Replacements in an antibody Fv against a YwqK family antitoxin

The target was a bacterial antitoxin of the YwqK toxin-antitoxin family, possibly a single domain of it. Its site lay across strands and adjoining loops, with exposed aromatic side chains set among lysines. All structures and binding effects described here came from computation, not experiment.

Target sequence: MRYTFLMAISLLGAGCSHNDLSEEFNEESSEFVSLNQLQNRGIDGYYVLETDSPYNGEVIDYYENNQIKYRVQIESGFKEGLWISWHQNGQKKNEGNYSNGAKDGLWSHWYKNGNKSNERNWNKGKPHGSVIEWYGNGQRYLEQNFKNGKYDGVFIRWHENGQMMSKVKYQNDQIVEGSENYWNSKGESVDSAAKAIF

Starting Fv: VH: QVQLQQSGPEVVKPGASVKMSCKASGYAFSNDDMHWVRQKPGQGLDWIGYIDFDLGKADYDEKFKGKATLTSDTSTSTAYMELSSLRSEDTAVYYCARRGSFFYFGWLFEYWGQGTLVTVSS VL: DIVMTQSPDSLAVSLGERVTMNCKSSQSLYDSKNKVNLLAWYQQKPGQSPKLLIYWASRRASGVPDRFSGSGSGTDFTLTISSVQAEDVAVYYCQQIYKGATFGGGTKLEIK

Folding the sequences together gives this model.
Amino acid sequence: MRYTFLMAISLLGAGCSHNDLSEEFNEESSEFVSLNQLQNRGIDGYYVLETDSPYNGEVIDYYENNQIKYRVQIESGFKEGLWISWHQNGQKKNEGNYSNGAKDGLWSHWYKNGNKSNERNWNKGKPHGSVIEWYGNGQRYLEQNFKNGKYDGVFIRWHENGQMMSKVKYQNDQIVEGSENYWNSKGESVDSAAKAIF
Amino acid sequence: QVQLQQSGPEVVKPGASVKMSCKASGYAFSNDDMHWVRQKPGQGLDWIGYIDFDLGKADYDEKFKGKATLTSDTSTSTAYMELSSLRSEDTAVYYCARRGSFFYFGWLFEYWGQGTLVTVSS
Amino acid sequence: DIVMTQSPDSLAVSLGERVTMNCKSSQSLYDSKNKVNLLAWYQQKPGQSPKLLIYWASRRASGVPDRFSGSGSGTDFTLTISSVQAEDVAVYYCQQIYKGATFGGGTKLEIK
């Protein structure tokens, strides 16, 4: 027995005089549409081939072992709202939000062992704010900073032992003159990125 | 910063299959799709299809259905195209291409691989 | 299906000349939602991959010299090179992005 749930949230507004959103028995509208009956038209996003309509519904996929792989809503042909995916072992793989087909806000990603692998901030499909990546052992690997898709702020890399490898400041995709600092894995200051790798 | 590195040229006989790769580097990982384009010798550009990296869903131009199979490996940021039952008219350069982050609607290809030459000799 | 027709197939000009080339679509490429024409132009130099020149009919892509400009709307579009340079020897393709992606047949530019 399958149970589809639809909730209308558009009534939550100023003053909190919203109607109850607990319409609990709605069925998922896309439950029986196979993924191969959707086609991306580009500007219109995904549509249902037979109906020539923009798709509205959930997309769920599974690994061969029947573990859920991901789920996301598609609204008027575009990914919308919460994206969740899992590794084949059932651990969360990544999580974030789409807005009108574009990644928006914070996106988190994890290794199979459950340690965080990266966090990325998006403004409607463009990197914006920080990007942080970790080694599998939990040590920081990388920090980048963006403003509307361009490097803006510090760009830091670490050695796997936790020692800082480089720190460079960007402004509008350009390195700020005199901002480059490099260290080798022993923590010694060096004068180039190439020497810092060692 | 974004680079698309394609696998090397292939020389194959009629009836064979070939699988080529396109590895993305830089922050192009923000884009959810990879597109493929064929260019026969001395001819123009033919869109083959695309693959959505997140959904794992591929879509094809009608004339490439059954000829091309698109797959991806998100752990290595690599897209693959397999061409089956090759004939001499399949001799072409095959490009991977990707949208830029500024082009959130429509398929504007800001980034292109260097191309993979496939030669099918009879 | 949207058919893209480019003209001329080829042209040869002297350095410094102004060049125009045309692209016609079988239907309007104007998108009223975004208020842009969904057409792009690409340059492909000999032995190289295509390079995006113009998007949304009239906007220059990053790093494209000012001598390149795009114009037109609806079904008729023009790429103009105001003063042709030696490095502009290439084939130029238009592309519709209104419904999928379809390229025109190309216009080959040569220097006399």

Binder residues carry H: for the heavy chain or L: for the light chain, and unprefixed residues belong to the target. Numbering is sequential along each chain. Each mutant was built from and compared with the reference, the best design up to that point.

H:Leu55Val/H:Lys57Phe/H:Trp107Tyr had far lower predicted affinity than the starting Fv. In CDR-H2, H:Leu55 had nestled among Tyr46, Tyr70, Lys79 and Trp83, while H:Lys57 lay against Leu35, Leu38 and Tyr46 and hydrogen-bonded to the Leu38 backbone. H:Trp107 in CDR-H3 had covered Asn40, Arg41 and Gly42. The mutant could not be placed reliably. Valine is shorter than leucine and phenylalanine cannot donate a side-chain hydrogen bond, but no single cause could be assigned.

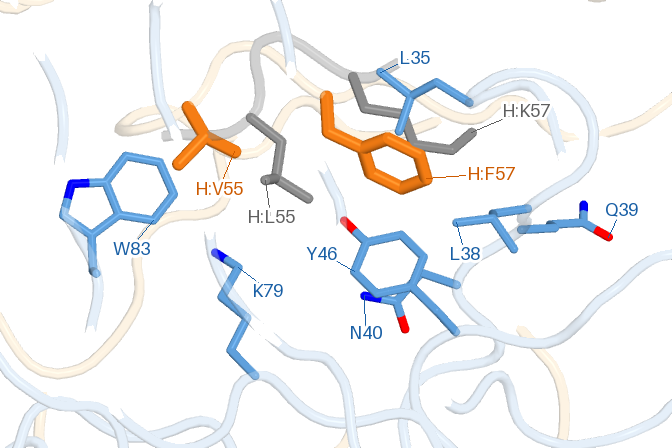
H:Leu55Val and H:Lys57Phe near Leu38, Tyr46 and Trp83, with old side chains gray, new ones orange and target residues blue. These views use one predicted model apiece and draw its polar contacts as dashes; some don't hold up in repeat predictions, and the text doesn't count them.

With H:Trp107Lys alone, predicted affinity was also far lower, and no dependable pose emerged. The broad indole over Asn40, Arg41 and Gly42 had become a flexible, positive chain. Lysine probably covered this strand poorly and may also have been repelled by Arg41.

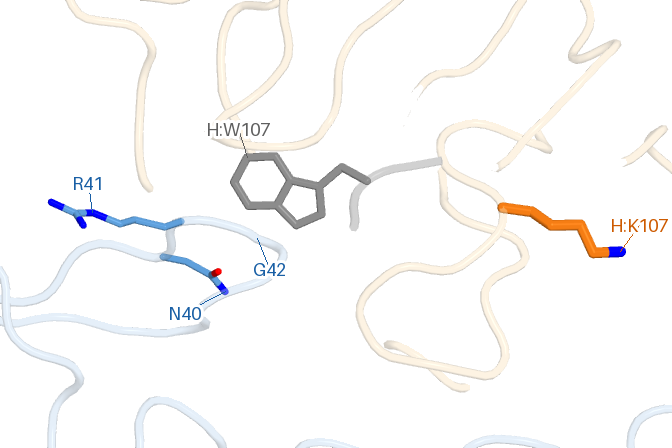
H:Trp107Lys beside Asn40, Arg41 and Gly42.

H:Asp52Leu/H:Phe102Trp/L:Ile97Gln lowered predicted affinity sharply. H:Asp52 in CDR-H2 had a hydrogen bond to Tyr46 and a salt bridge to Lys79, neither possible for leucine. H:Phe102 in CDR-H3 had rested on Lys126, and L:Ile97 in CDR-L3 had grazed Ile43. The new pose was uncertain, so loss of the carboxylate was only a plausible explanation.

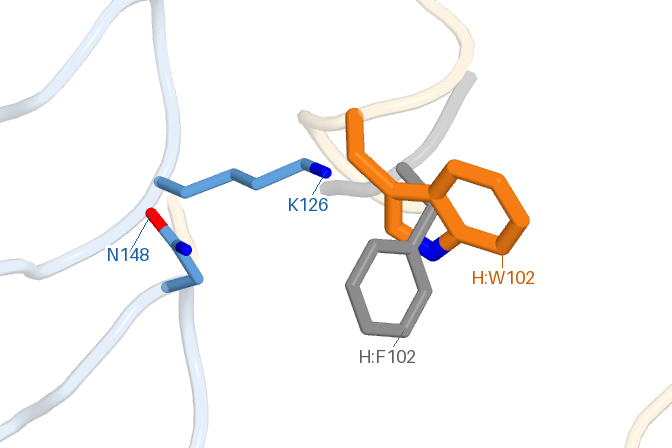
H:Phe102Trp near Lys126 and Asn148.

For H:Tyr27Ala/H:Ser30Tyr/H:Gly106Pro/L:Asp31Asn, predicted affinity fell far below the reference. In CDR-H1, H:Tyr27 had contacted Pro127 and bonded to the Gly149 backbone, and H:Ser30 had sat against Trp122. H:Gly106 had skimmed Gly42 and Ile43, and L:Asp31 had met Ile43. Without a trustworthy pose, the lost ring, the added bulk and the proline's constraint on CDR-H3 all remained possible causes.

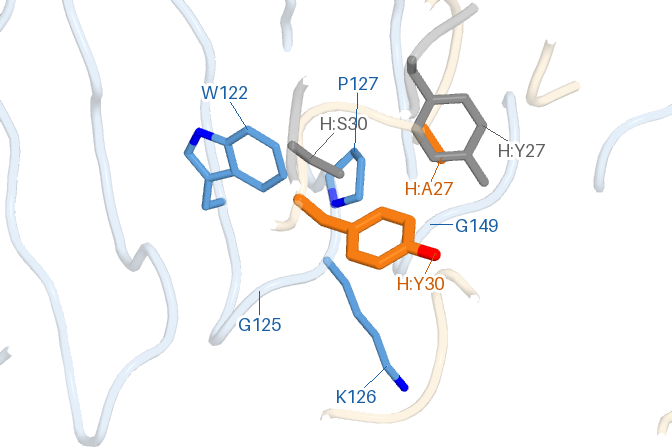
H:Ser30Tyr and H:Tyr27Ala with Trp122, Pro127 and Gly149.

H:Asp32Asn/H:Leu55Tyr/L:Ile97Thr/L:Ala101Thr gave much lower predicted affinity. H:Asp32 in CDR-H1 had bonded to Tyr98 and paired with Lys103, and asparagine removed its charge. Tyrosine may have crowded the aromatic pocket around H:Leu55. The two light-chain positions had offered little or no contact. The complex was too uncertain to distinguish these effects.

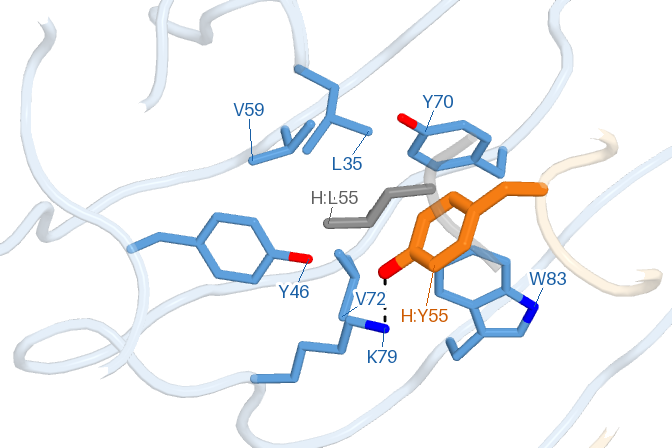
H:Leu55Tyr among Tyr46, Tyr70, Lys79 and Trp83.

L:Asp31Tyr raised predicted affinity and became the reference. In CDR-L1, the aspartate had contacted only Ile43, whereas tyrosine lay against both Ile43 and Asp44 and hydrogen-bonded to the latter. A neutral ring probably suited this hydrophobic and acidic pair better than a carboxylate. The gain came despite loss of the H:Tyr27 bond to Gly149 and the H:Asp32 salt bridge to Lys103.

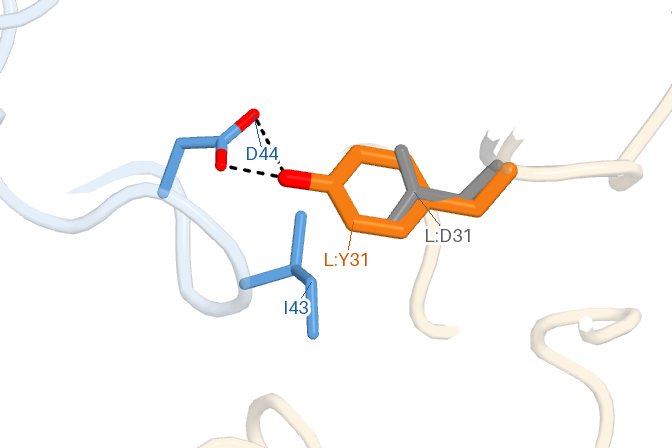
L:Asp31Tyr beside Ile43 and Asp44.

Predicted affinity was higher with H:Ala28Phe/H:Asn31Asp/H:Asp33Gly, and these CDR-H1 replacements were carried forward. H:Ala28 had only brushed Pro127, while phenylalanine reached Trp122. Neither of the other positions held a steady contact before or after. Elsewhere, H:Asp59 gained packing against Asn40 and H:Tyr50 lost its bond to Tyr46. The new aromatic contact may have helped, but it was not tested separately.

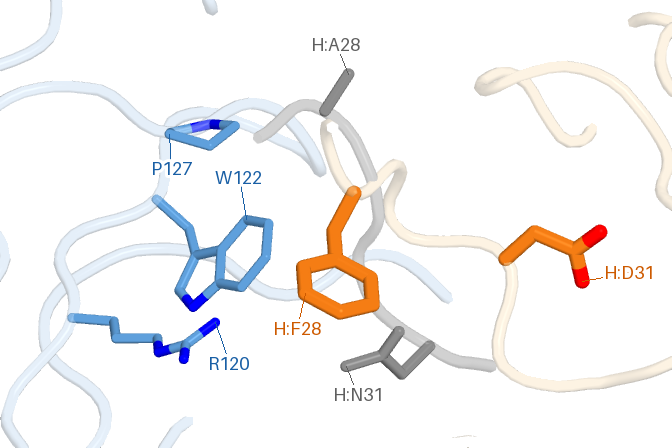
H:Ala28Phe and H:Asn31Asp near Arg120, Trp122 and Pro127.

H:Ser30Arg/H:Asp54Ala/H:Trp107Asn was far lower in predicted affinity and had no reliable pose. H:Ser30 had fitted against Gly125, backbone bonded to backbone. H:Asp54 in CDR-H2 had paired with Lys79, bonded to Tyr98 and touched Trp83. The mutant removed that acid, added a positive charge near a lysine-rich surface and gave up the indole over Asn40 to Gly42, any of which could have hurt.

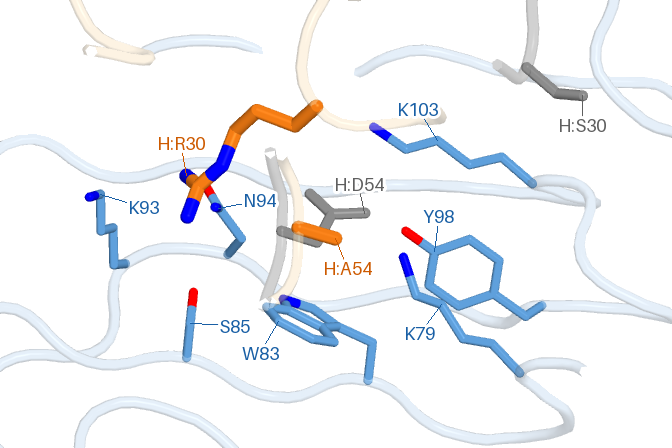
H:Asp54Ala and H:Ser30Arg with Lys79, Trp83, Tyr98 and Lys103.

H:Asp32Tyr/H:Phe102Thr/L:Ile97Ala/L:Ala101Val had higher predicted affinity and took over as the reference. H:Asp32, by then paired with Lys79, gave way to a ring against Trp122. H:Phe102 no longer had a steady partner, whereas the smaller threonine fitted against Gly149 and Lys150. L:Ala97 still only grazed Ile43, and L:Val101 remained out of steady contact.

The pose also shifted. H:Phe28 now lay on Arg120, and Lys103 gained a salt bridge from H:Asp31 and a hydrogen bond with the H:Ser30 backbone. H:Tyr50 eased off Asn40, H:Trp107 left Arg41, and L:Tyr31 lost its bond to Asp44. The benefit could have come from this reseating as much as from any one side chain.

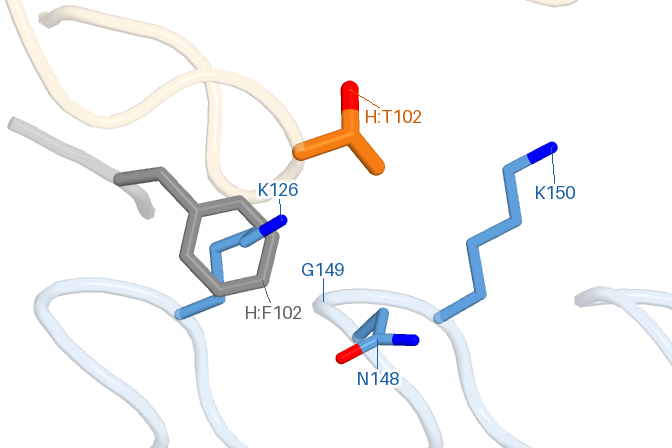
H:Phe102Thr near Lys126, Gly149 and Lys150.

H:Tyr104Arg resulted in lower predicted affinity. The CDR-H3 tyrosine had lain along Lys124, Gly125 and Lys126, but arginine made only glancing contact with Ser99, Ala102 and Lys124. The H:Ser30 bond to Lys103 also disappeared. A ring can rest on the aliphatic stems of lysines, whereas another positive charge was probably unwelcome there.

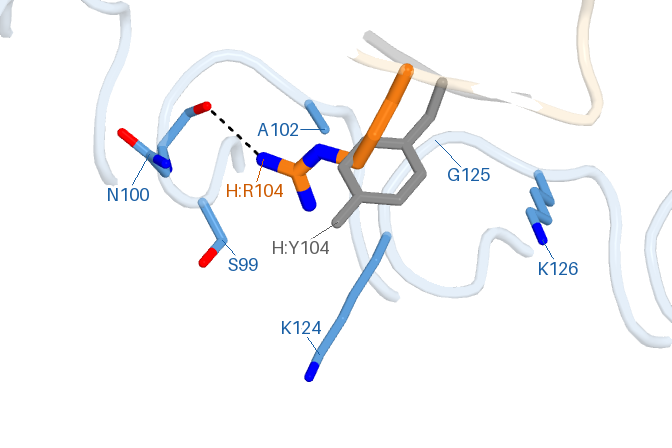
H:Tyr104Arg with Ala102, Lys124, Gly125 and Lys126.

Under H:Tyr50His/H:Lys57Tyr/H:Ser101Tyr/H:Trp107Thr, predicted affinity dropped steeply. H:His50 lost the faint contact with Asn40, and H:Thr107 held neither Asn40 nor Gly42. H:Tyr57 kept Leu35 but lost Leu38 and its backbone bond. In CDR-H3, H:Tyr101 kept Pro127 but lost the serine's packing and backbone bond at Gly149. H:Asp52 also let go of Tyr46 and Lys79, and H:Ser30 of Lys103. New contacts elsewhere, including an L:Tyr31 bond to the Ile43 backbone, apparently did not compensate.

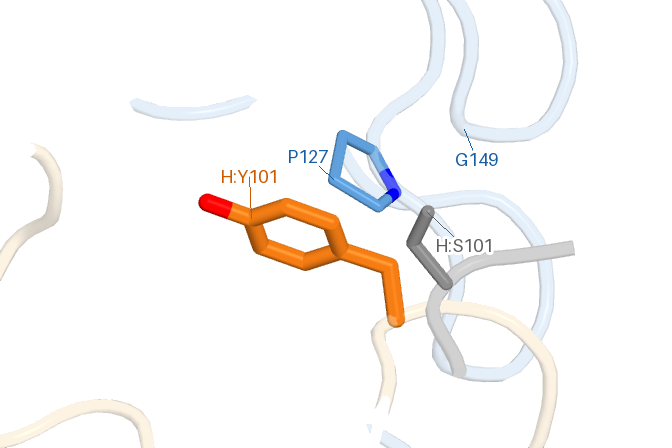
H:Ser101Tyr beside Pro127 and Gly149.

H:Arg99Pro/H:Ser101Asp/H:Tyr104Gly, all in CDR-H3, left predicted affinity far lower. Proline lost the arginine's hydrogen bond to the Gly125 backbone, and glycine left Lys124 to Lys126 uncovered. Aspartate only skimmed Lys126 and Pro127, without the serine's bond to Gly149. H:Thr102 came away from Gly149 and Lys150, and H:Ser30 from Lys103. Although H:Trp107 regained Arg41, the loop seemed to have lost its hold on this side of the site.

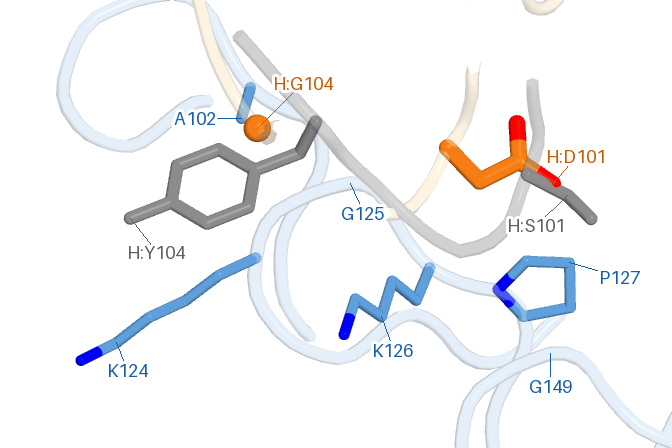
H:Ser101Asp and H:Tyr104Gly with Lys124, Lys126, Pro127 and Gly149.

H:Phe28Asp lowered predicted affinity. Aspartate stayed against Arg120, as phenylalanine had, and added a salt bridge to it. However, Lys103 lost its links to H:Ser30 and H:Asp54, and H:Ser101 lost its bond to Gly149. The ring may have helped seat the neighboring loops in a way that a local charge pair could not.

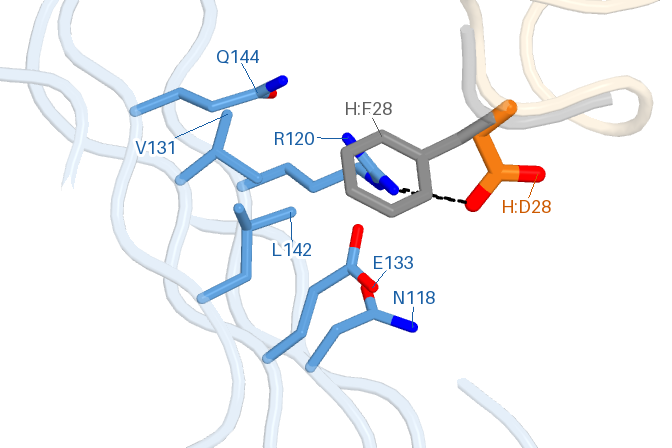
H:Phe28Asp near Arg120, Glu133 and Leu142.

With H:Asp52Tyr/H:Asp54Phe/H:Gly106Val/L:Leu38Met, predicted affinity was much lower and the binding mode unresolved. H:Asp52 had engaged Tyr46 and Lys79, and H:Asp54 had engaged Trp83, Tyr98 and Lys103. Bulky neutral rings could not preserve their salt bridges, a likely cost. The other replacements altered a light touch by H:Gly106 and packing by L:Leu38, both on Ile43.

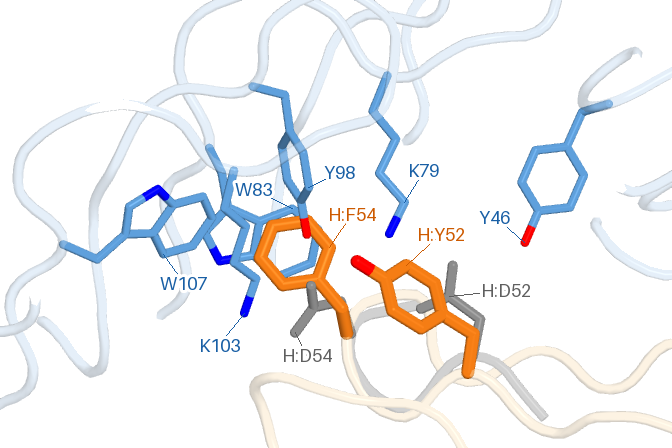
H:Asp54Phe and H:Asp52Tyr with Tyr46, Lys79, Tyr98 and Lys103.

H:Leu55Phe/H:Asp59Ser/H:Arg99Ile/H:Trp107Ser had far lower predicted affinity. Phenylalanine kept the leucine's packing partners and added Leu35 and Val72, but lost the backbone bond to Tyr70. H:Ser59 gave up Gln39 and Asn40, including the bond to the Asn40 backbone. H:Ile99 lost Gly125, and H:Ser107 lost Asn40 and Gly42. H:Asp52 and H:Ser30 also lost their polar links. The fuller pocket and new contacts from H:Tyr104 and L:Tyr31 evidently did not offset these losses.

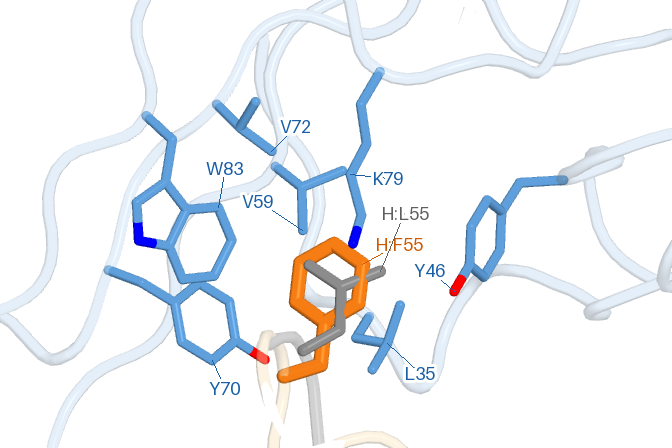
H:Leu55Phe among Leu35, Tyr46, Tyr70, Val72 and Trp83.

The best design overall combined H:Ala28Phe/H:Asn31Asp/H:Asp32Tyr/H:Asp33Gly/H:Phe102Thr with L:Asp31Tyr/L:Ile97Ala/L:Ala101Val. Its interface was modelled with confidence, and its predicted affinity was far higher than that of the starting Fv.

Final Fv: VH: QVQLQQSGPEVVKPGASVKMSCKASGYFFSDYGMHWVRQKPGQGLDWIGYIDFDLGKADYDEKFKGKATLTSDTSTSTAYMELSSLRSEDTAVYYCARRGSTFYFGWLFEYWGQGTLVTVSS VL: DIVMTQSPDSLAVSLGERVTMNCKSSQSLYYSKNKVNLLAWYQQKPGQSPKLLIYWASRRASGVPDRFSGSGSGTDFTLTISSVQAEDVAVYYCQQAYKGVTFGGGTKLEIK

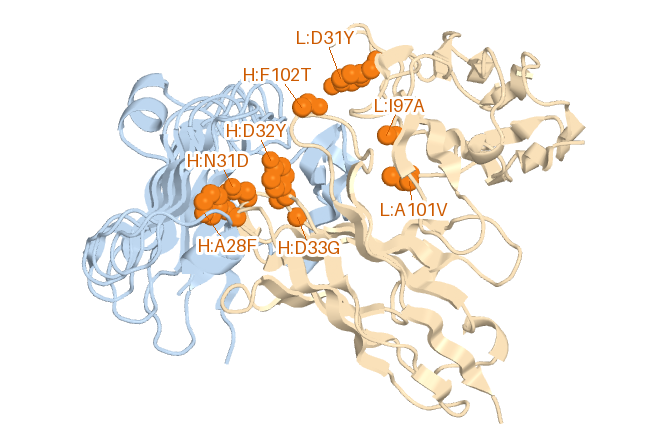
The whole final complex, with the target pale blue, the binder pale orange and side chains differing from the start as orange spheres.

The predictions favored aromatic side chains spread across the site. Single replacements supported H:Trp107 over Asn40 and Gly42, H:Tyr104 along Lys124 to Lys126, H:Phe28 on Arg120 and L:Tyr31 on Ile43. H:Tyr32 on Trp122 fitted the same pattern, though it arrived in a combination.

On less direct evidence, they favored keeping H:Leu55 in the aromatic pocket and acids facing the basic residues: H:Asp52 at Lys79, H:Asp54 at Lys103, and H:Asp31 at Lys103 and Arg120. They also favored small polar H:Ser101 and H:Thr102 beside Gly149, and the hydrogen bonds from H:Lys57, H:Asp59 and H:Arg99 to the target's backbone. The changes they disfavored included stripping the CDR-H2 acids, shrinking H:Trp107, placing positive charge at heavy-chain positions 104 or 107, and trading the H:Phe28 ring for an acid, even one that formed a salt bridge.